# A nanobody against a Methanocorpusculaceae glutamine amidotransferase domain

A glutamate, set in a loop between a histidine and a tyrosine, marked this site on a glutamine amidotransferase domain-containing protein from Methanocorpusculaceae. The structures and binding effects described here were all computed, and none was measured.

Target: MTVAIFWDSKMTFHRLVEDSACPCEAVTPLLLSAPFYRGKYTGVIIPTGFGNTSYSKLLPALRACSGRIERYLEEGGRLLVFGAADASPNRYDWLPVDVEYHFAFGEHCLDVDTSSPRTSIFDGYDLTNFATDGWFETYEGKPLATAENGCPVLIECPIGKGTLLLASTHEYPSCTFLKKFSEGDAVSF

Starting nanobody: DVQLVESGGGLVQAGGSLGLSCAASGTIFIGSVMGWYRQAPGKQREMVATSVSERNTNYADSAKGRFTISRDNAKNTVYLQMNSLKPEDTAVYYCNYLPRYAMMDDQDYWGQGTQVTVSS

Predicted complex (target, then binder):
């Protein structure tokens, strides 16, 4: 079992995945751009801030490999994409779904669909005061958690055999979620 | 200012028990990831246990069934109850705090450590 995090450098999130679940591969924009780069993952995570040039150079690489990302999902891959942390409307244009993300850091009372195993991401948190970096205003898929304004902060999008999770949550995923997210068949990237 | 103060370390016989505590100040404790790590001489620091909540915990294989992490959110304190101690548990034990808002923040915080020595 191996999870990849796509980001400019290793961060504390990589250590959290390794401590909670499985080996975590750090995949940089430069590595993503290499034509011989191959990976095989049970899941891929795109951290908060990927769409903000003050934090990351990742977005151009995501756009350049959008076909590989779609194929990964179609073939059964799991992809968790956090908030872009940017107000520009086009930060999710590399995904095979239509989505509009509104960037507004704040705390919300969440209504959570506890019937889904993906909502274990919230285990241990106070759902009456949960930090988010925004919400989704236009989206595809099934909302799993919704702020009091009626907009989702966690969405599950089936894509082919795979699953895209969109999150505007601004807290670390629970250890229970990371273990479950890392389980199952690895898919070629 | 985040401060983490470990206590409860000491010398104990093999098969014995010790309880460690870590008092955190200057933190947003609810929603944070608290952890216990250890480092034996000449070895790399390794995870022992982590906790997001009273119910959401994770343990290294070497600790499962013997150690229990717990937290008291009202006191901003995390605990490690260590039972059935073995000489190979001898190490400096560190408290770790990972802030609630860790997006783009690659900073976590560590205590100074407390020595645990298990005699055979």
């Amino acid at each position: 079992m191996t999870v990849a995090i796509f980001w400019d450098s290793k961060m504390t999130f990589h250590r959290l995945v390794e401590d909670s679940a499985c080996p975590c591969e750090a995949v940089t924009p430069l590595l993503l751009s290499a034509p011989f780069y191959r990976g095989k993952y049970t899941g891929v995570i795109i951290p908060t801030g990927f769409g903000n040039t003050s934090y990351s150079k990742l977005l151009p690489a995501l756009r350049a490999c959008s076909g590989r990302i779609e194929r990964y999902l179609e073939e059964g891959g799991r992809l968790l994409v956090f908030g872009a942390a940017d107000a520009s409307p086009n930060r999710y244009d590399w995904l095979p779904v239509d989505v509009e993300y509104h960037f507004a850091f704040g705390e919300h009372c969440l209504d959570v669909d506890t019937s889904s195993p993906r909502t274990s991401i919230f285990d241990g948190y106070d759902l009456t005061n949960f930090a988010t970096d925004g919400w989704f205003e236009t989206y595809e898929g099934k909302p799993l958690a919704t702020a009091e304004n009626g907009c989702p902060v966690l969405i599950e999008c089936p894509i082919g055999k795979g699953t895209l999770l969109l999150a505007s949550t601004h807290e670390y995923p629970s250890c229970t979620f990371l273990k479950k997210f890392s389980e199952g068949d690895a898919v070629s990237f | 200012d985040v401060q983490l103060v470990e206590s409860g370390g000491g010398l104990v016989q093999a098969g014995g028990s010790l309880g460690l505590s870590c008092a955190a100040s200057g933190t947003i404790f609810i929603g944070s990831v608290m952890g216990w790590y250890r480092q034996a001489p000449g070895k790399q620091r390794e995870m022992v246990a982590t906790s997001v909540s009273e119910r959401n915990t994770n343990y290294a294989d070497s600790a499962k069934g013997r150690f229990t992490i717990s937290r008291d959110n009202a006191k901003n304190t995390v605990y490690l109850q260590m039972n059935s101690l073995k000489p190979e548990d001898t190490a400096v034990y560190y408290c770790n705090y990972l802030p609630r808002y860790a997006m783009m923040d690659d900073q976590d915080y560590w205590g100074q450590g407390t020595q645990v020595t298990v005699s055979s």

Numbering runs sequentially along each chain, without an antibody scheme. Each round mutated the current lead, initially the starting nanobody, and was compared with it.

## CDR3 and the target's Glu171 loop

Round 1 tested R100M. The binder's Arg100 lay against target Glu171 and formed a salt bridge with it. The mutation was predicted to weaken affinity greatly and was dropped. No reliable pose emerged, perhaps because methionine offered length but no charge.

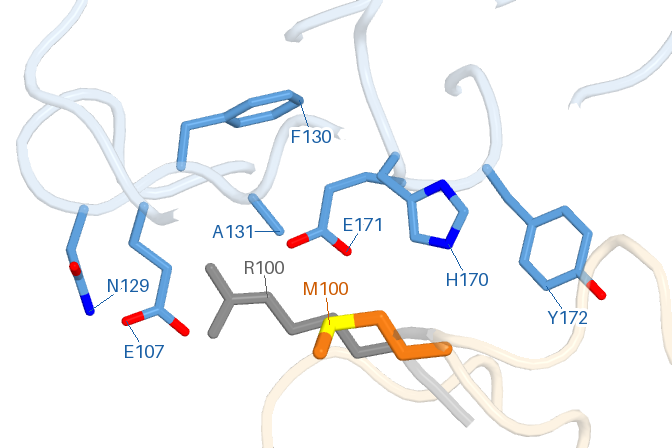
R100M near target Glu107, Asn129 and Glu171, with the old side chain gray, the new one orange and target residues blue. These views use one predicted model apiece and draw its polar contacts as dashes; only those that persist from model to model count as bonds in the text.

Round 2 replaced the same salt-bridging arginine through R100Q. With glutamine present, the modelled hold loosened sharply, and the lead stood. The binder again could not be placed with confidence, suggesting that a neutral amide was no substitute for arginine.

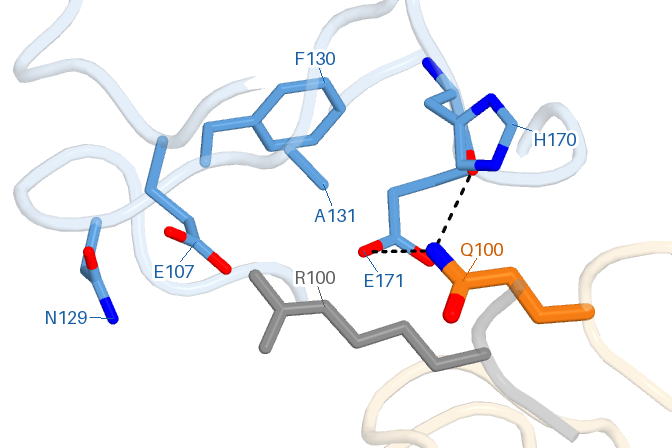
R100Q near target Glu107, Asn129 and Glu171.

Round 3 introduced M104I, where the binder's methionine rested on target Tyr55. Predicted binding improved greatly, and this became the current lead. Ile104 touched both Tyr55 and target His170. Binder Met103 also reached target Phe82, and the backbone of binder Ala102 hydrogen-bonded to target Tyr172. The stiffer, branched side chain may have settled CDR3 against these rings.

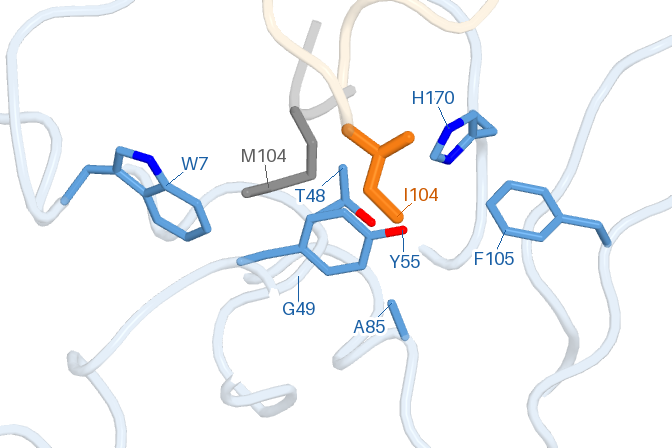
M104I with target Thr48, Tyr55, Phe105 and His170.

Round 4 combined R100D and D105G. Binder Arg100 now bonded to the target's Asn129 backbone as well as Glu171, while binder Asp105 only grazed target Tyr55. Predicted affinity was severely compromised, and both were discarded. There was no dependable pose. Placing an acid beside Glu171 was a plausible cause, though glycine could also have loosened the loop.

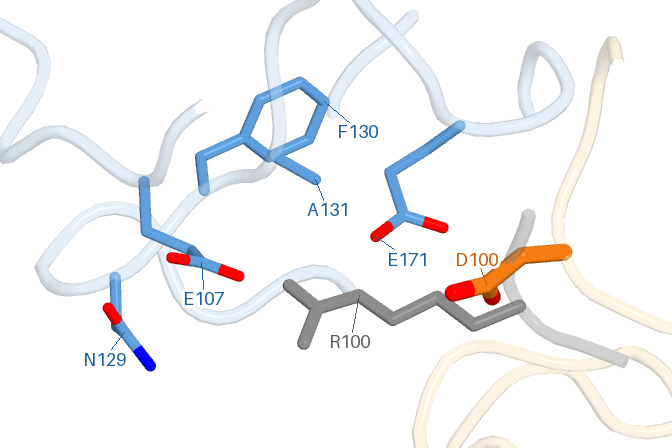
R100D near target Glu107, Asn129 and Glu171.

Round 5 paired E54A with I104M. Binder Glu54, in CDR2, had no lasting target contact, and Ile104 lay on target Tyr55 and His170. The model had the target held much more weakly, so neither was kept. Ala54 stayed out of contact, while Met104 touched both rings and target Thr48. These contacts did not explain the loss, although it agreed with round 3's preference for isoleucine.

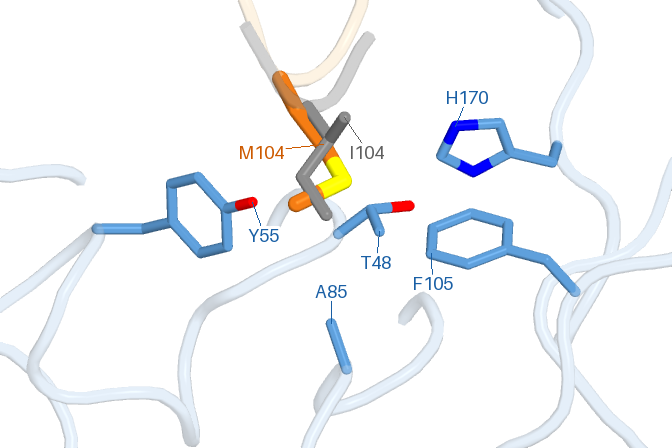
I104M with target Thr48, Tyr55 and His170.

## The target's helix face and Tyr172

Round 6 made L98F and R100N. Binder Leu98 nestled among target Thr12, Leu16 and Tyr172, and Arg100 held target Glu171 and Asn129. The variant was predicted to be far looser than the lead and was set aside. It gave no trustworthy pose. Crowding by phenylalanine, the missing charge or both could have been responsible.

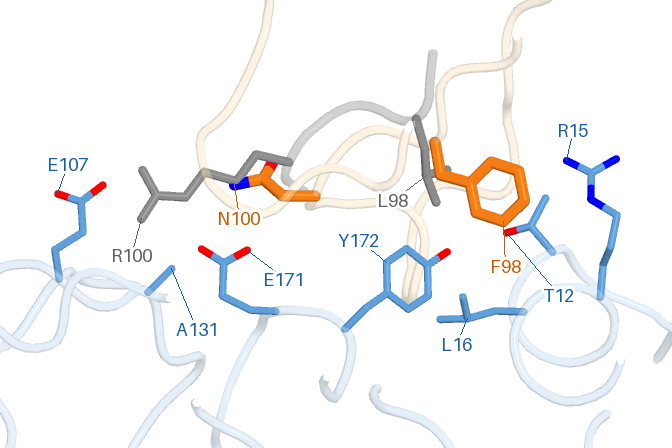
L98F and R100N near target Thr12, Leu16, Glu171 and Tyr172.

Round 7 tested L98Q alone, changing the leucine that met target Thr12, Leu16 and Tyr172. Computed affinity fell steeply, and leucine stayed. The pose was again uncertain. A polar amide probably suited this largely nonpolar patch poorly.

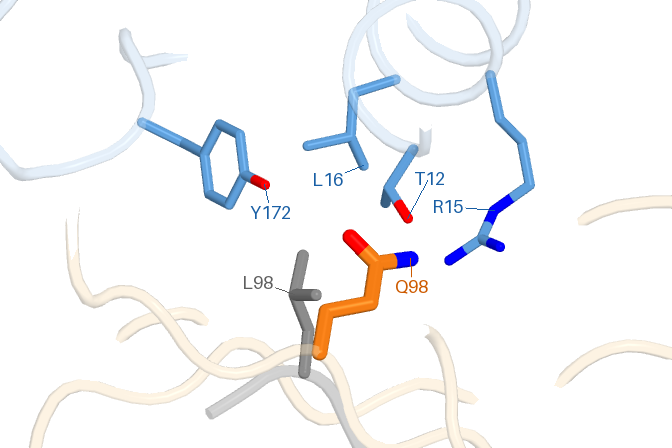
L98Q laid onto the earlier design's pose, with target Thr12, Arg15, Leu16 and Tyr172.

Round 8 brought V33I to CDR1, where the binder's valine only brushed target Tyr172. With isoleucine in place, the predicted hold tightened, making this the current lead. Ile33 packed against the ring, its extra carbon apparently closing a gap. The gain came despite lost hydrogen bonds from binder Ser53 and Ala102.

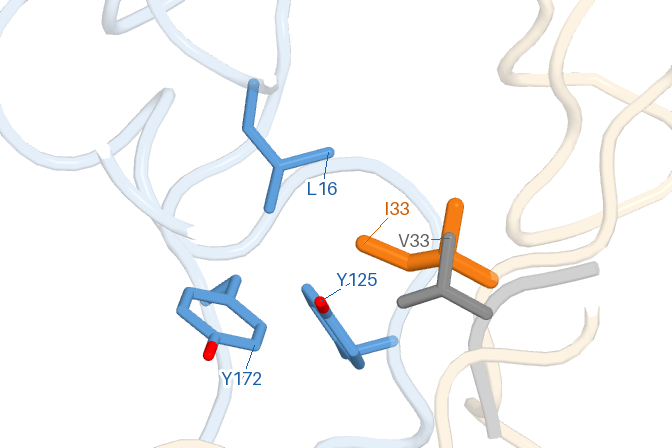
V33I with target Leu16, Tyr125 and Tyr172.

## CDR1, CDR2 and the target's Tyr125 loop

Round 9 tested V52D. Binder Val52 sat on target Gly124 and Tyr125. The mutation badly impaired modelled binding and was rejected. Asp52 only skimmed target Asp123, and binder Ile33 lost its contact with target Tyr172. A carboxylate likely fitted poorly on a nonpolar surface flanked by the target's Asp123 and Asp126.

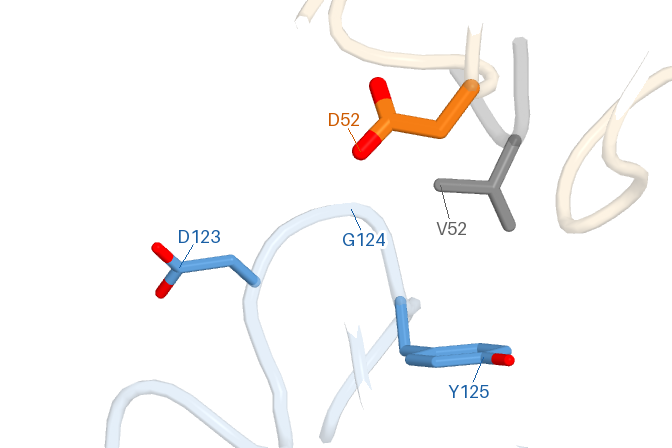
V52D with target Asp123, Gly124 and Tyr125.

Round 10 combined G31N and D105Y. Binder Gly31 scarcely reached target Tyr125, and Asp105 scarcely reached target Tyr55. Predicted affinity improved, and both entered the current lead. Asn31 lay against target Tyr125 and Asp126 and hydrogen-bonded to the latter's backbone, while Tyr105 remained peripheral. The bonds from binder Ser53 and Ala102 returned. Asn31 offered the more visible explanation, but neither mutation was tested alone.

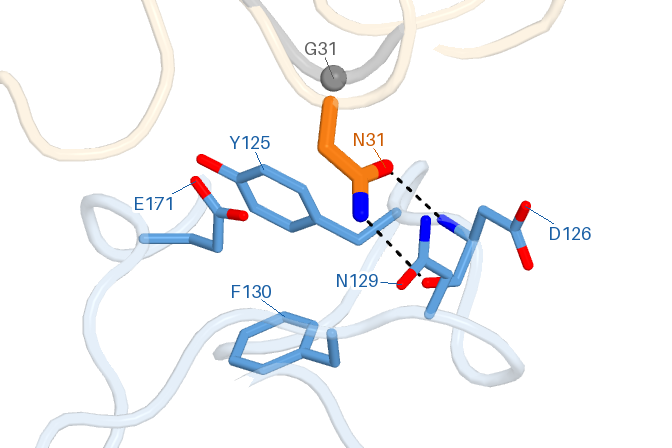
G31N with target Tyr125, Asp126 and Asn129.

Round 11 paired V52D with A102G. Binder Val52 covered target Gly124 and Tyr125, and Ala102 bonded through its backbone to target Tyr172. The target was predicted to be held more weakly, and the pair was dropped. Gly102 kept the backbone bond, but Asp52 retained only Gly124, and binder Asn31 and Ile33 each lost a packing partner. This cast suspicion on the aspartate.

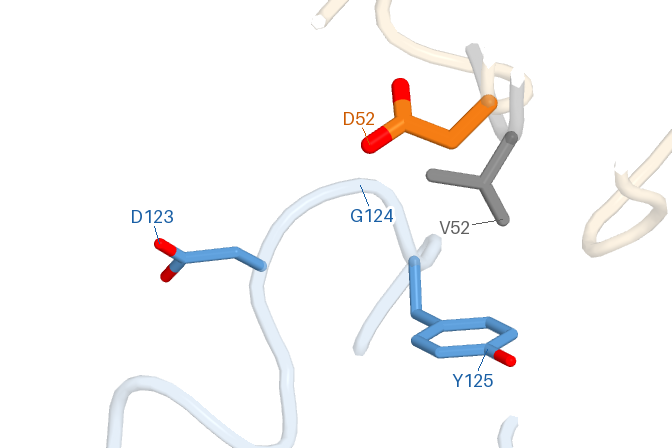
V52D, from the double mutant, with target Asp123, Gly124 and Tyr125.

Round 12 applied V52D alone, again replacing the valine on target Gly124 and Tyr125. The variant was computed to be much looser than the lead, which stood. Asp52 missed Tyr125, while binder Asn31 stopped packing on target Asp126 and Ile33 on target Tyr172. The aspartate was thus sufficient for a predicted loss, probably by unseating its neighbors too.

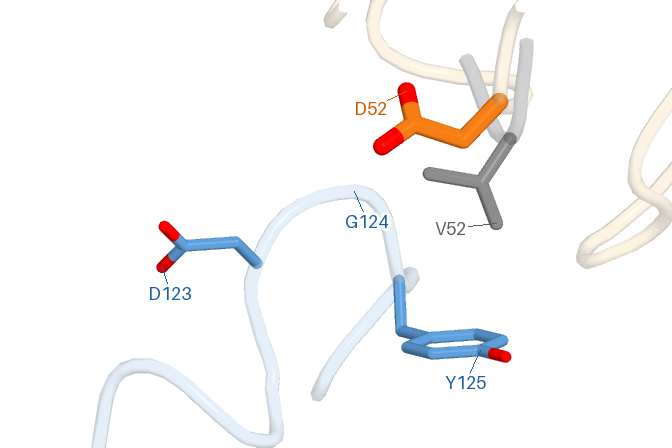
V52D with target Asp123, Gly124 and Tyr125.

## CDR3 around the target's His170 and Glu107

Round 13 isolated A102G, at the alanine whose backbone bonded to target Tyr172. Predicted affinity stayed about the same, and alanine was retained. Gly102 hardly touched Tyr172, but the backbone of binder Tyr101 gained a bond to target Glu171. One bond may have offset the other, with the methyl group contributing little.

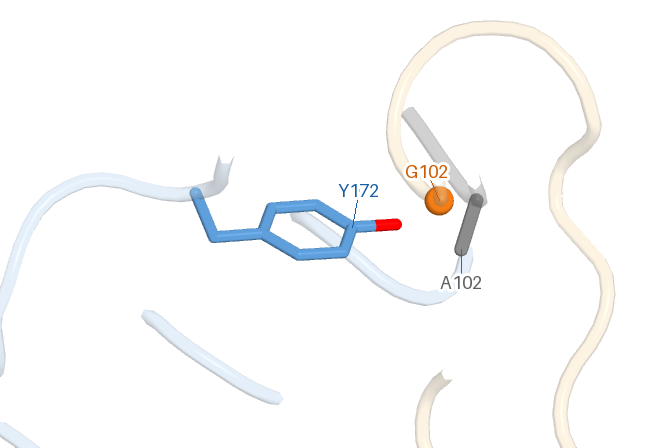
A102G with target Tyr172.

Round 14 made R100K and Y101R. Binder Arg100 engaged target Glu171 and Asn129, while Tyr101 packed against target Phe105, Ala131 and His170 and hydrogen-bonded to Glu107. With both mutations, the modelled hold slackened greatly, and neither was kept. Arg101 formed salt bridges with Glu107 and Glu171, Lys100 shifted to target Tyr125 and Tyr172, and binder Asn31 lost its contacts. The new charge pairs apparently could not repay the rearrangement and lost aromatic packing.

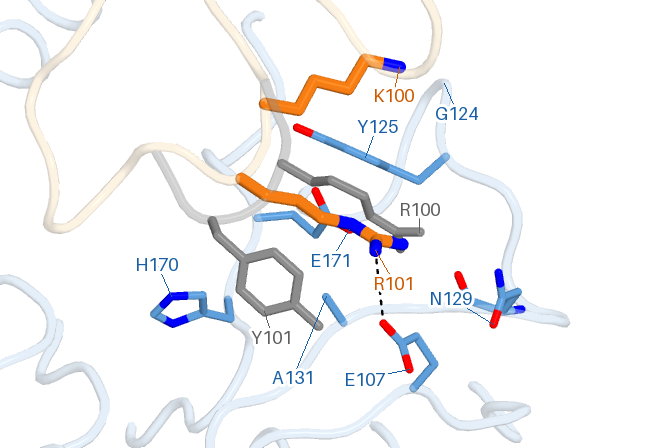
Y101R and R100K with target Glu107, Tyr125, Asn129 and Glu171.

Round 15 combined R100K with M103W. Binder Arg100 held target Glu171 and Asn129, and Met103 lay among target Thr48, Phe82, His170, Glu171 and Tyr172. The pair impaired predicted binding and was not adopted. Lys100 bridged target Glu107 and Glu171 but missed the Asn129 backbone. Trp103 added target Phe13 and Pro173 but gave up His170, and binder Tyr101 lost its bond to Glu107. Either mutation might have disturbed the fit.

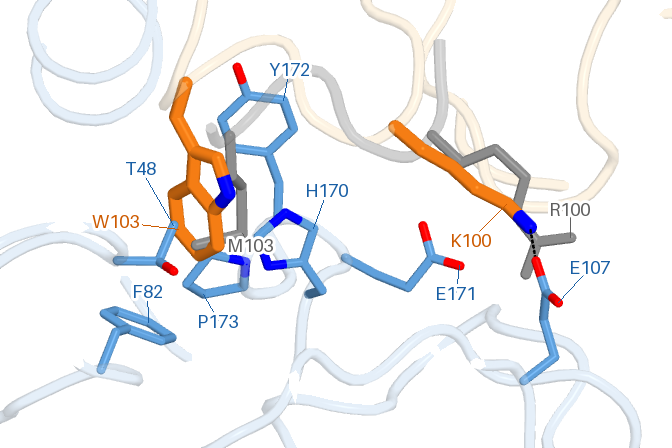
M103W and R100K with target Phe82, Glu107, Glu171, Tyr172 and Pro173.

Round 16 tested N96S and Y101E. Binder Asn96 hydrogen-bonded to target Arg15, and Tyr101 contacted target Phe105, Ala131, His170 and Glu107. Computed affinity was heavily compromised, leaving the lead unchanged. Ser96 made no stable contact. Glu101 moved toward target Phe13, Thr48 and Tyr172, and binder Arg100 lost its Asn129 bond. Acidic neighbors may have displaced the glutamate, though the shorter serine could have shared the blame.

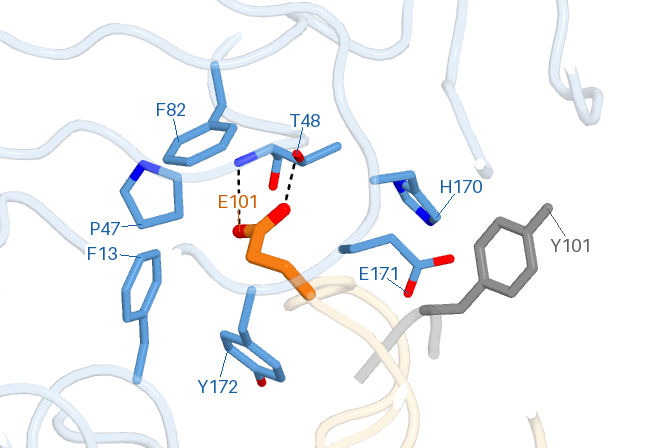
Y101E, with the old binder laid onto the new pose, near target Phe13, Thr48, His170, Glu171 and Tyr172.

## The resulting interface

The best design was the lead from round 10, carrying G31N, V33I, M104I and D105Y. It was predicted to bind far better than the starting nanobody, with a confidently modelled interface.

Final nanobody: DVQLVESGGGLVQAGGSLGLSCAASGTIFINSIMGWYRQAPGKQREMVATSVSERNTNYADSAKGRFTISRDNAKNTVYLQMNSLKPEDTAVYYCNYLPRYAMIYDQDYWGQGTQVTVSS

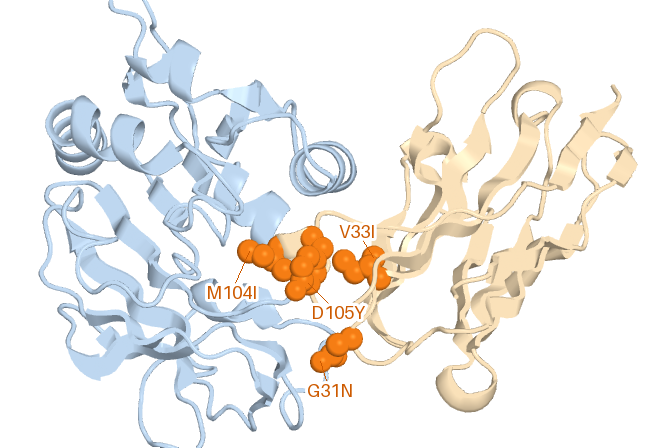
The final complex, with the target pale blue, the binder pale orange and side chains that differ from the start as orange spheres.

The predictions favored arginine at binder position 100, pairing with target Glu171 and reaching the Asn129 backbone. Every neutral or acidic replacement left the pose uncertain. Lysine, tried only alongside other mutations, also appeared only in poorer designs.

Around that charge, they favored aliphatic side chains on the target's rings: binder Ile104 on Tyr55 and His170, Ile33 and Leu98 on Tyr172, and Val52 on Tyr125. The binder's Tyr101, Met103, Asn31 and Asn96 looked worth keeping, on evidence from paired mutations only, while position 102 accepted alanine or glycine. Binder Tyr37, Asp106 and Asp108 made polar contacts around the target's Arg15 helix but were never varied.

The predictions argued against aspartate at binder position 52, glutamine at 98 and loss of the charge at 100. More tentatively, they disfavored trading Tyr101 for a charged residue or placing bulky rings at 98 and 103.